# Shaping a minibinder for a DUF3310 protein

The target is a DUF3310 domain-containing protein from Caudoviricetes, the tailed phages; the sequence shown may be just one domain of it. Its binding site combines a helical surface with neighboring loops and includes aromatic, aliphatic and charged side chains.

Target sequence: MTHDPVNHPDHYTSHPSGVECIEITRWLSFDVGNAVKYVWRAGLKEATEPAEDLGKARFYLLDMLGKLPSRNISPPPREAKHLLVRVITAESEQYGEDHPRVWFYRFIRDGMYPQALKELDEMLEDLGIGLEL

The starting binder, 93 residues long: MEEEEEEEEILEELDYFFDEKYSPILKELYKMFRDFIKEKGGELSEDDMESFKKKLRKYLIKKYGMSSRTARVLVDAFFFLLAYILELEEEEQ

The two are predicted to dock like this:
């Protein structure tokens, strides 16, 4: 039996902002886009393995940071920035302004990827996941 | 004169980051850091920097009601961003 039934396809349980993940990730690099995708999936109501998805997001951020100097800041194009503002607003209303999910999306919007990784690590620690790397 | 023009450029760069809620706070942190550097005569030890970062976090918690976690996140992000901005300014000169 498949997992998430046909009754709850992604377009019916989309992000509270009304933004679709692909509208943002198509403007991002492969690694950053995958990191966002997996943090996004981990936050959906139908998420079944959020710790696993956050671990996958972490893998992609670490892969990207291993290829770039840690001090580089690389904001996404304006198109993605505007959508991320909407995502941040909705996430803040749902999780609270202090929540690492909210700060993760802020740092993605501003291209501050080492800081985004720190917030992702906080999310994993909140779930009781040890960081082996 | 030129120091004031350089400061204005740094403040403008800080406006590119974060939303309307935090961007003014980043500029406030910069002015506090500028004043701290002047107080120390331009030379900062690692102990000076660590002590100053703790002062900034306490300031944010007290003034804005931030949690300890958010204050740390913001101060860390501020210095990361400032290092980037100052590196860009040095490359232009």
């Amino acid at each position: 039996m498949t997992h998430d039934p046909v009754n709850h396809p992604d377009h019916y349980t989309s992000h509270p902002s009304g933004v679709e993940c692909i509208e943002i990730t198509r403007w991002l690099s492969f690694d950053v886009g995958n990191a966002v995708k997996y943090v996004w999936r981990a936050g959906l109501k139908e998420a079944t393995e959020p710790a696993e998805d956050l671990g996958k997001a972490r893998f992609y951020l670490l892969d990207m940071l291993g290829k770039l100097p840690s001090r580089n800041i690389s904001p996404p194009p304006r198109e993605a920035k505007h959508l991320l503002v909407r995502v941040i607003t909705a996430e803040s209303e749902q999780y609270g302004e202090d929540h690492p999910r909210v700060w993760f999306y802020r740092f993605i919007r501003d291209g501050m990827y080492p800081q985004a990784l720190k917030e992702l690590d906080e999310m994993l620690e909140d779930l009781g996941i040890g960081l082996e790397l | 004169m030129e120091e004031e023009e350089e400061e204005e450029e740094i403040l403008e760069e800080l406006d590119y980051f974060f939303d309307e809620k935090y961007s003014p706070i980043l500029k406030e942190l910069y002015k506090m850091f500028r004043d701290f550097i002047k107080e120390k005569g331009g030379e900062l030890s690692e102990d000076d920097m660590e002590s100053f970062k703790k002062k900034l976090r306490k300031y944010l918690i007290k003034k804005y009601g931030m949690s300890s976690r958010t204050a740390r996140v913001l101060v860390d992000a501020f210095f990361f961003l400032l290092a980037y901005i100052l590196e860009l300014e040095e490359e232009e000169q």

In the starting model, binder Phe18, Tyr22, Val73 and Ala77 cover the patch formed by target Trp103 and Phe107. Binder Lys21, Tyr22, Ser67, Arg69 and Thr70 meet an acidic rim that includes target Glu97, Asp98 and Glu119. Binder Phe17, Phe80, Tyr84 and Glu87 reach the target loop bearing Arg71 and Ile73.

All structures and outcomes here are computed, and none of these binders has been made or measured. Each variant carries one substitution and is compared with the incumbent, the best design so far.

## Around target Trp103 and Glu97

What happens on changing binder Leu74 to Met? The variant ranks about the same and is not kept. Leucine only grazes target Trp103, whereas methionine rests against the ring. Elsewhere, the salt bridge from binder Glu87 to target Arg71 disappears, which may offset any local gain.

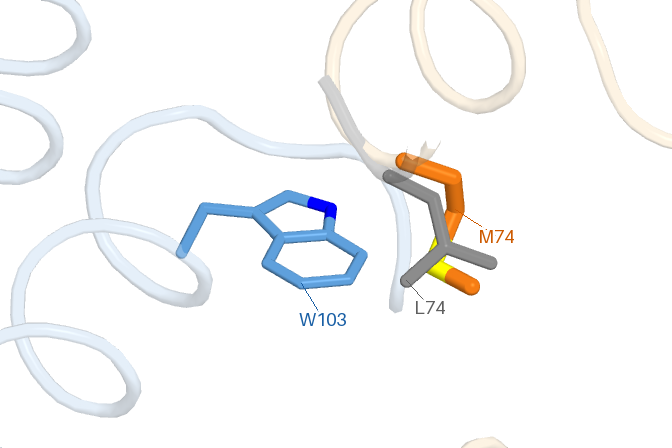
Binder Leu74 to Met beside target Trp103, with the old side chain gray, the new one orange and the target's residues blue. Throughout, dashed lines are the polar contacts of just the one model drawn; the discussion ignores those that don't recur across predictions.

How does binder Tyr22 to Ile fare? It ranks far worse. Tyrosine donates a hydrogen bond to target Glu97 and lies against target Trp103; with isoleucine, the binder has no reliable modelled position. A short, branched side chain probably cannot fill either role.

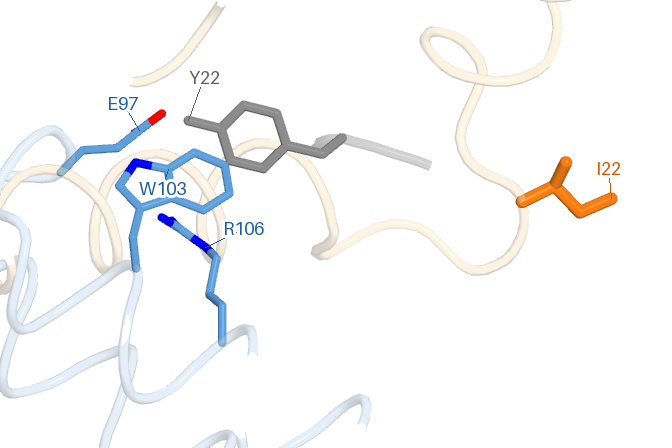
Binder Tyr22 to Ile, overlaid on the incumbent's pose, with target Glu97, Trp103 and Arg106.

What about binder Tyr22 to Phe? Predicted affinity is much lower, and the arrangement of the complex becomes uncertain. Phenylalanine keeps the ring that meets target Trp103 and lacks only the hydroxyl, which suggests that the hydrogen bond to target Glu97 matters greatly.

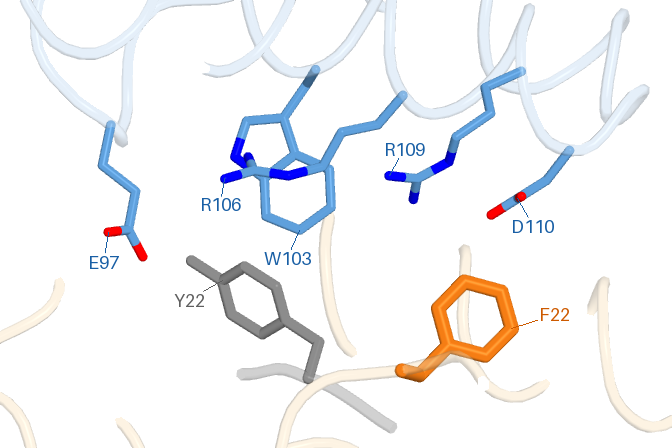
Binder Tyr22 to Phe, overlaid on the incumbent's pose, with target residues including Glu97 and Trp103.

How does binder Tyr22 to Met compare? It is predicted to impair binding severely, and no dependable binding mode emerges. Flexible methionine could in principle adapt to target Trp103, but like isoleucine and phenylalanine it has no hydroxyl for target Glu97. Tyrosine stays.

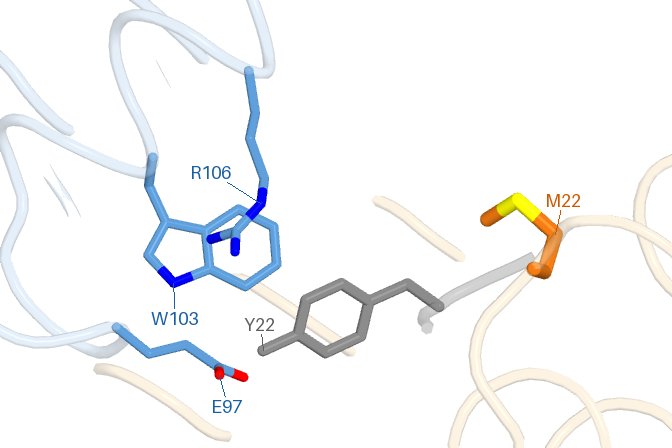
Binder Tyr22 to Met, overlaid on the incumbent's pose, near target Glu97, Trp103 and Arg106.

## The charged rim

What follows from changing binder Arg69 to Ala? The substitution is expected to reduce affinity sharply. Arginine hydrogen-bonds to the backbone of target Asp98, leans on target Pro100 and forms a salt bridge with target Glu119. Alanine has neither the reach nor the charge for this, which may be why the variant cannot be placed with confidence.

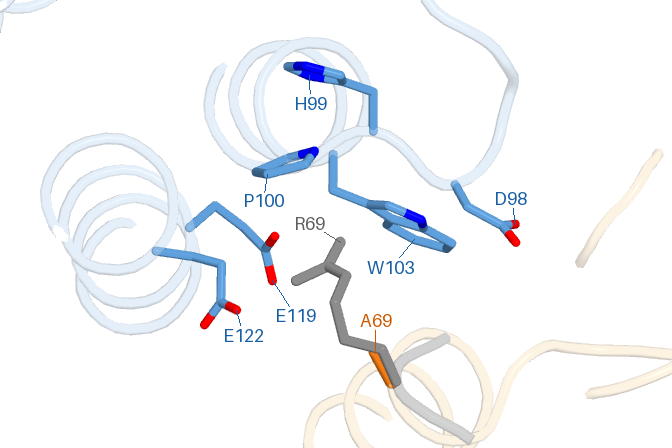
Binder Arg69 to Ala, overlaid on the incumbent's pose, with target residues including Asp98, Pro100 and Glu119.

What is the effect of binder Lys21 to Gln? It is predicted to be harmless, though without benefit, so lysine stays. The salt bridge to target Glu97 becomes a hydrogen bond to the same residue. A neutral polar partner apparently serves about as well here as a charged one.

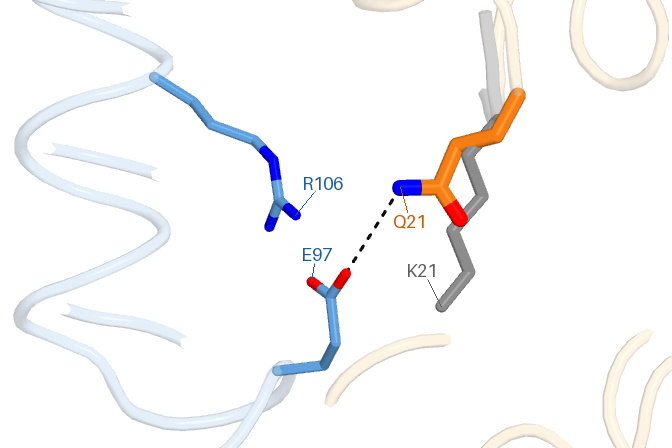
Binder Lys21 to Gln, with target Glu97 and Arg106.

Where does binder Asp19 to Trp rank? It ranks far worse than the incumbent. Aspartate only brushes target Arg106 and Arg109, and the tryptophan variant has no trustworthy placement, so contacts explain little. The negative charge may complement those arginines from a distance, or the large indole may not fit this binder loop.

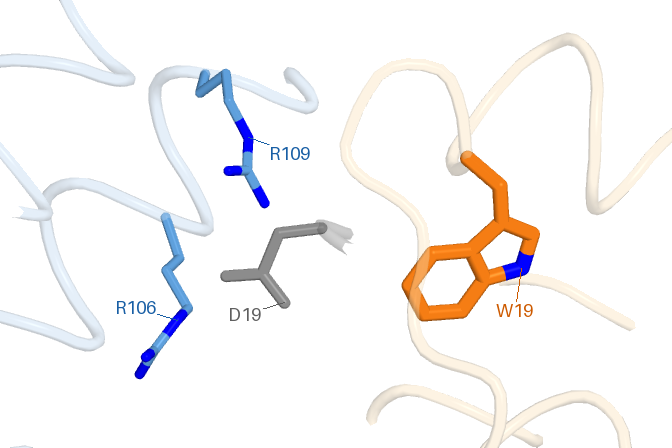
Binder Asp19 to Trp, overlaid on the incumbent's pose, beside target Arg106 and Arg109.

What comes of binder Thr70 to Leu? It is predicted to improve binding, and the variant becomes the incumbent. Threonine hydrogen-bonds to target Asp98, while leucine lies against both that residue and target Trp103. Binder Leu74 also gains contact with target Trp103, and binder Ala83 with target Arg71, although binder Lys21 loses its salt bridge. Fuller nonpolar cover of the tryptophan plausibly outweighs the lost polar interactions.

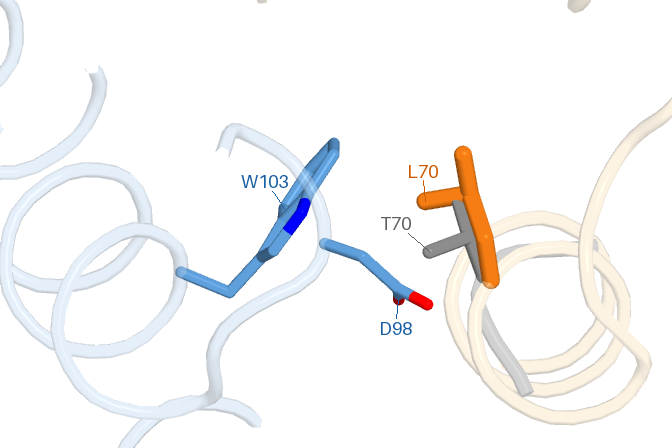
Binder Thr70 to Leu, with target Asp98 and Trp103.

With Leu70 now in the binder, how does Arg69 to Phe fare? Predicted affinity is far lower. In the incumbent, arginine keeps its contacts with target Asp98 and Pro100 and pairs with target Glu122 as well as Glu119. Phenylalanine leaves the binding mode unresolved, probably because an uncharged ring is a poor partner for these carboxylates.

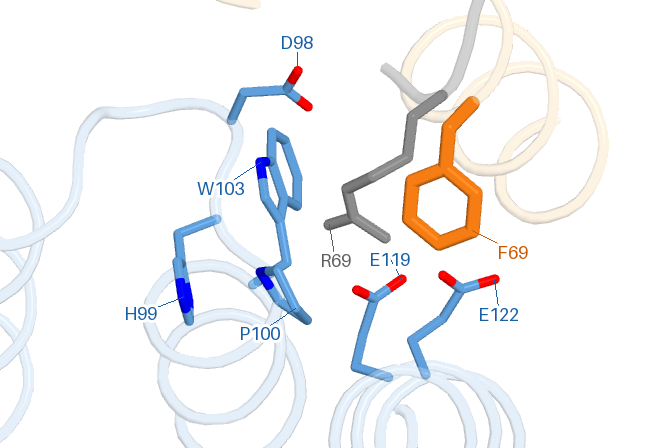
Binder Arg69 to Phe, overlaid on the incumbent's pose, with target residues including Pro100, Glu119 and Glu122.

And binder Arg69 to Leu? This is predicted to be very harmful, with no convincing model of the complex. Leucine might mimic arginine's hydrocarbon stem against target Pro100, but it cannot form the hydrogen bond or salt bridges. Small, aromatic and aliphatic replacements all fall far short, pointing to arginine's charged tip as the likely requirement.

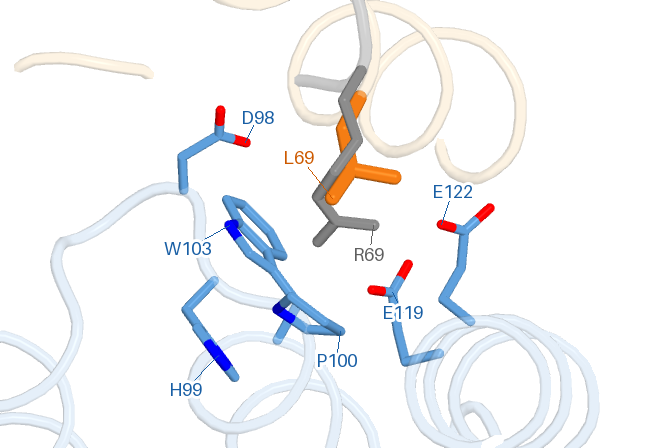
Binder Arg69 to Leu, overlaid on the incumbent's pose, with target residues including Asp98, Pro100, Glu119 and Glu122.

## The patch around target Phe107

What does binder Ala77 to Leu do? It is expected to reduce affinity greatly. Both side chains touch target Phe107, but with leucine present, binder Phe18 loses contact with target Phe107 and Met112, along with its backbone hydrogen bond to target Asp110. The added bulk seems to displace that binder loop, and the return of binder Lys21's salt bridge does not compensate.

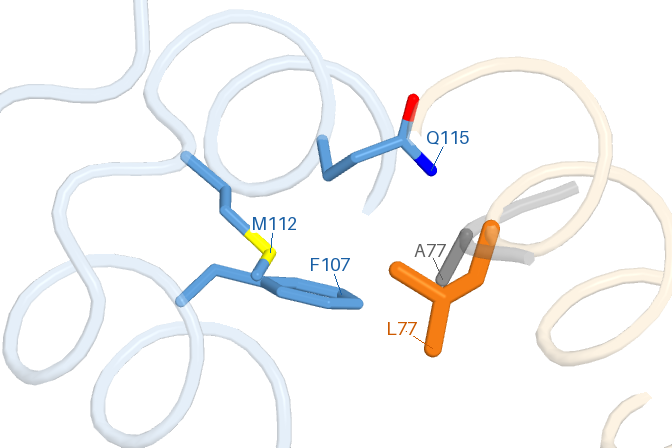
Binder Ala77 to Leu, with target Phe107, Met112 and Gln115.

How does the design respond to binder Phe18 to Tyr? The variant ranks worse. Phenylalanine nestles among target Trp103, Phe107 and Met112 and makes a backbone hydrogen bond to target Asp110. Tyrosine gives up these contacts and merely skims target Arg109, perhaps because its hydroxyl is costly to bury in nonpolar surroundings.

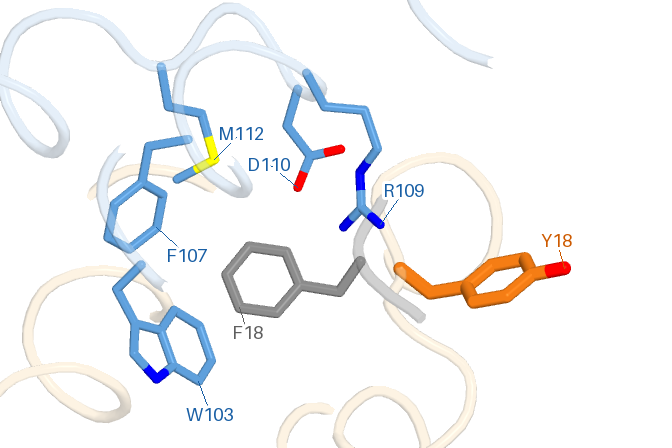
Binder Phe18 to Tyr, with target Trp103, Phe107, Arg109, Asp110 and Met112.

What about binder Phe18 to Leu? Predicted affinity is higher, and this variant, which also carries Leu70, becomes the incumbent. Leucine still meets target Trp103 and Phe107, trades target Met112 for Arg106, and hydrogen-bonds through its backbone to target Arg109 as well as Asp110. Binder Lys21 regains its salt bridge, while binder Ala83 leaves target Arg71. The smaller nonpolar side chain may let the loop settle closer to the target.

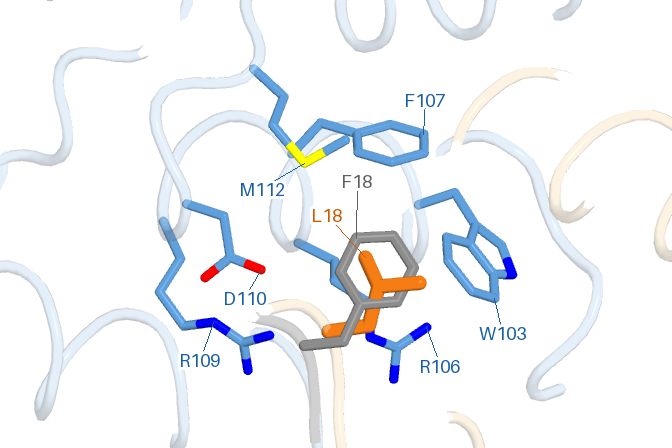
Binder Phe18 to Leu, with target Trp103, Arg106, Phe107, Arg109, Asp110 and Met112.

What results from binder Val73 to Asn? The substitution is predicted to impair binding badly. Valine touches both target Trp103 and Phe107; asparagine keeps the first, loses the second and adds a hydrogen bond to target Glu119. That bond probably cannot repay the cost of putting a polar amide on the aromatic patch.

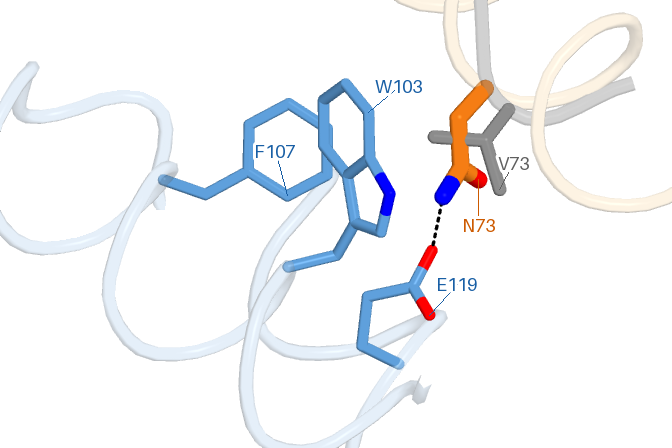
Binder Val73 to Asn, with target Trp103, Phe107 and Glu119.

## The loop at target Arg71

How does binder Glu87 to Asp compare? Predicted affinity is essentially unchanged, and the incumbent stands. By this stage glutamate makes only glancing contact with target Arg71. Aspartate forms a salt bridge to it, and binder Ala83 touches it again. Such contacts at the edge of an interface may add little because water competes for the charges.

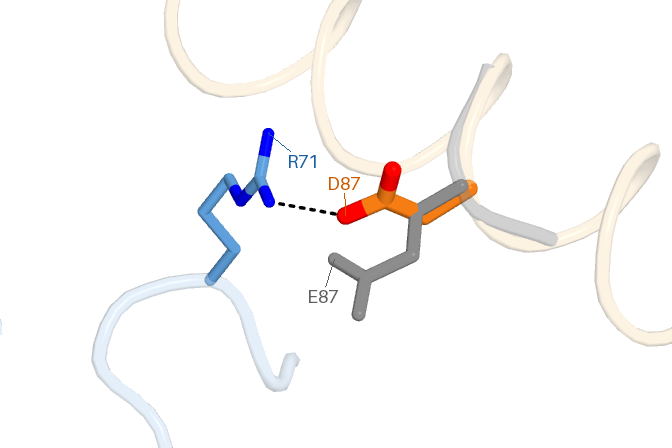
Binder Glu87 to Asp beside target Arg71.

What happens with binder Glu87 to Trp? It is predicted to be harmful and is not kept. Faint contact with target Arg71 gives way to faint contact with target Asn72, which binder Tyr84 now also meets. These shifts hardly explain the decline, though losing a negative charge near the arginine may contribute.

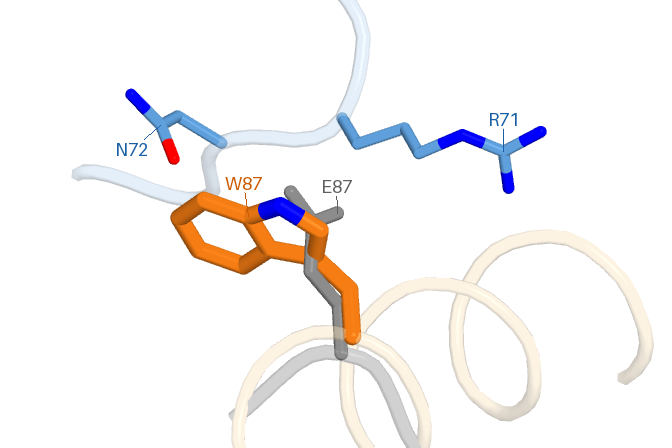
Binder Glu87 to Trp, with target Arg71 and Asn72.

## The whole interface

The best design overall carries Thr70 to Leu and Phe18 to Leu. It ranks far better than the starting binder, and its interface is predicted with confidence.

Its sequence: MEEEEEEEEILEELDYFLDEKYSPILKELYKMFRDFIKEKGGELSEDDMESFKKKLRKYLIKKYGMSSRLARVLVDAFFFLLAYILELEEEEQ

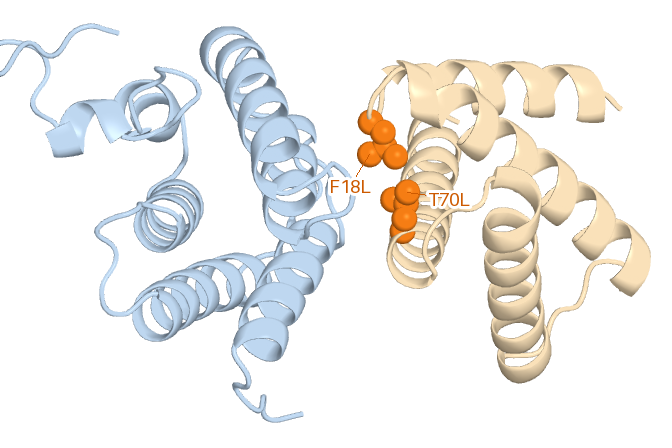
The final complex, with the target pale blue, the binder pale orange and the substituted binder side chains, Leu18 and Leu70, as orange spheres.

The predictions favor closely fitted nonpolar side chains over target Trp103 and Phe107: leucine at binder positions 18 and 70, valine at 73 and a small alanine at 77. Binder position 74 accepts leucine or methionine. Binder Phe17, Phe80, Leu81 and Tyr84 extend the modelled contact toward target Ile73 and Met112, although no variant tests their contribution.

Around that core, the predictions favor binder Tyr22, with its hydroxyl directed at target Glu97, and binder Arg69, which reaches the backbone of target Asp98 and the carboxylates of target Glu119 and Glu122. Binder Asp19 is preferred to tryptophan and pairs with target Arg106 and Arg109 in the final model. There is more latitude at binder position 21, which takes lysine or glutamine, and at 87, which takes either acidic residue.

On this computed evidence, a binder should avoid extra bulk at position 77, polar groups on the aromatic patch at 18 or 73, tryptophan at 19 or 87, and nonpolar replacements for its Tyr22 or Arg69.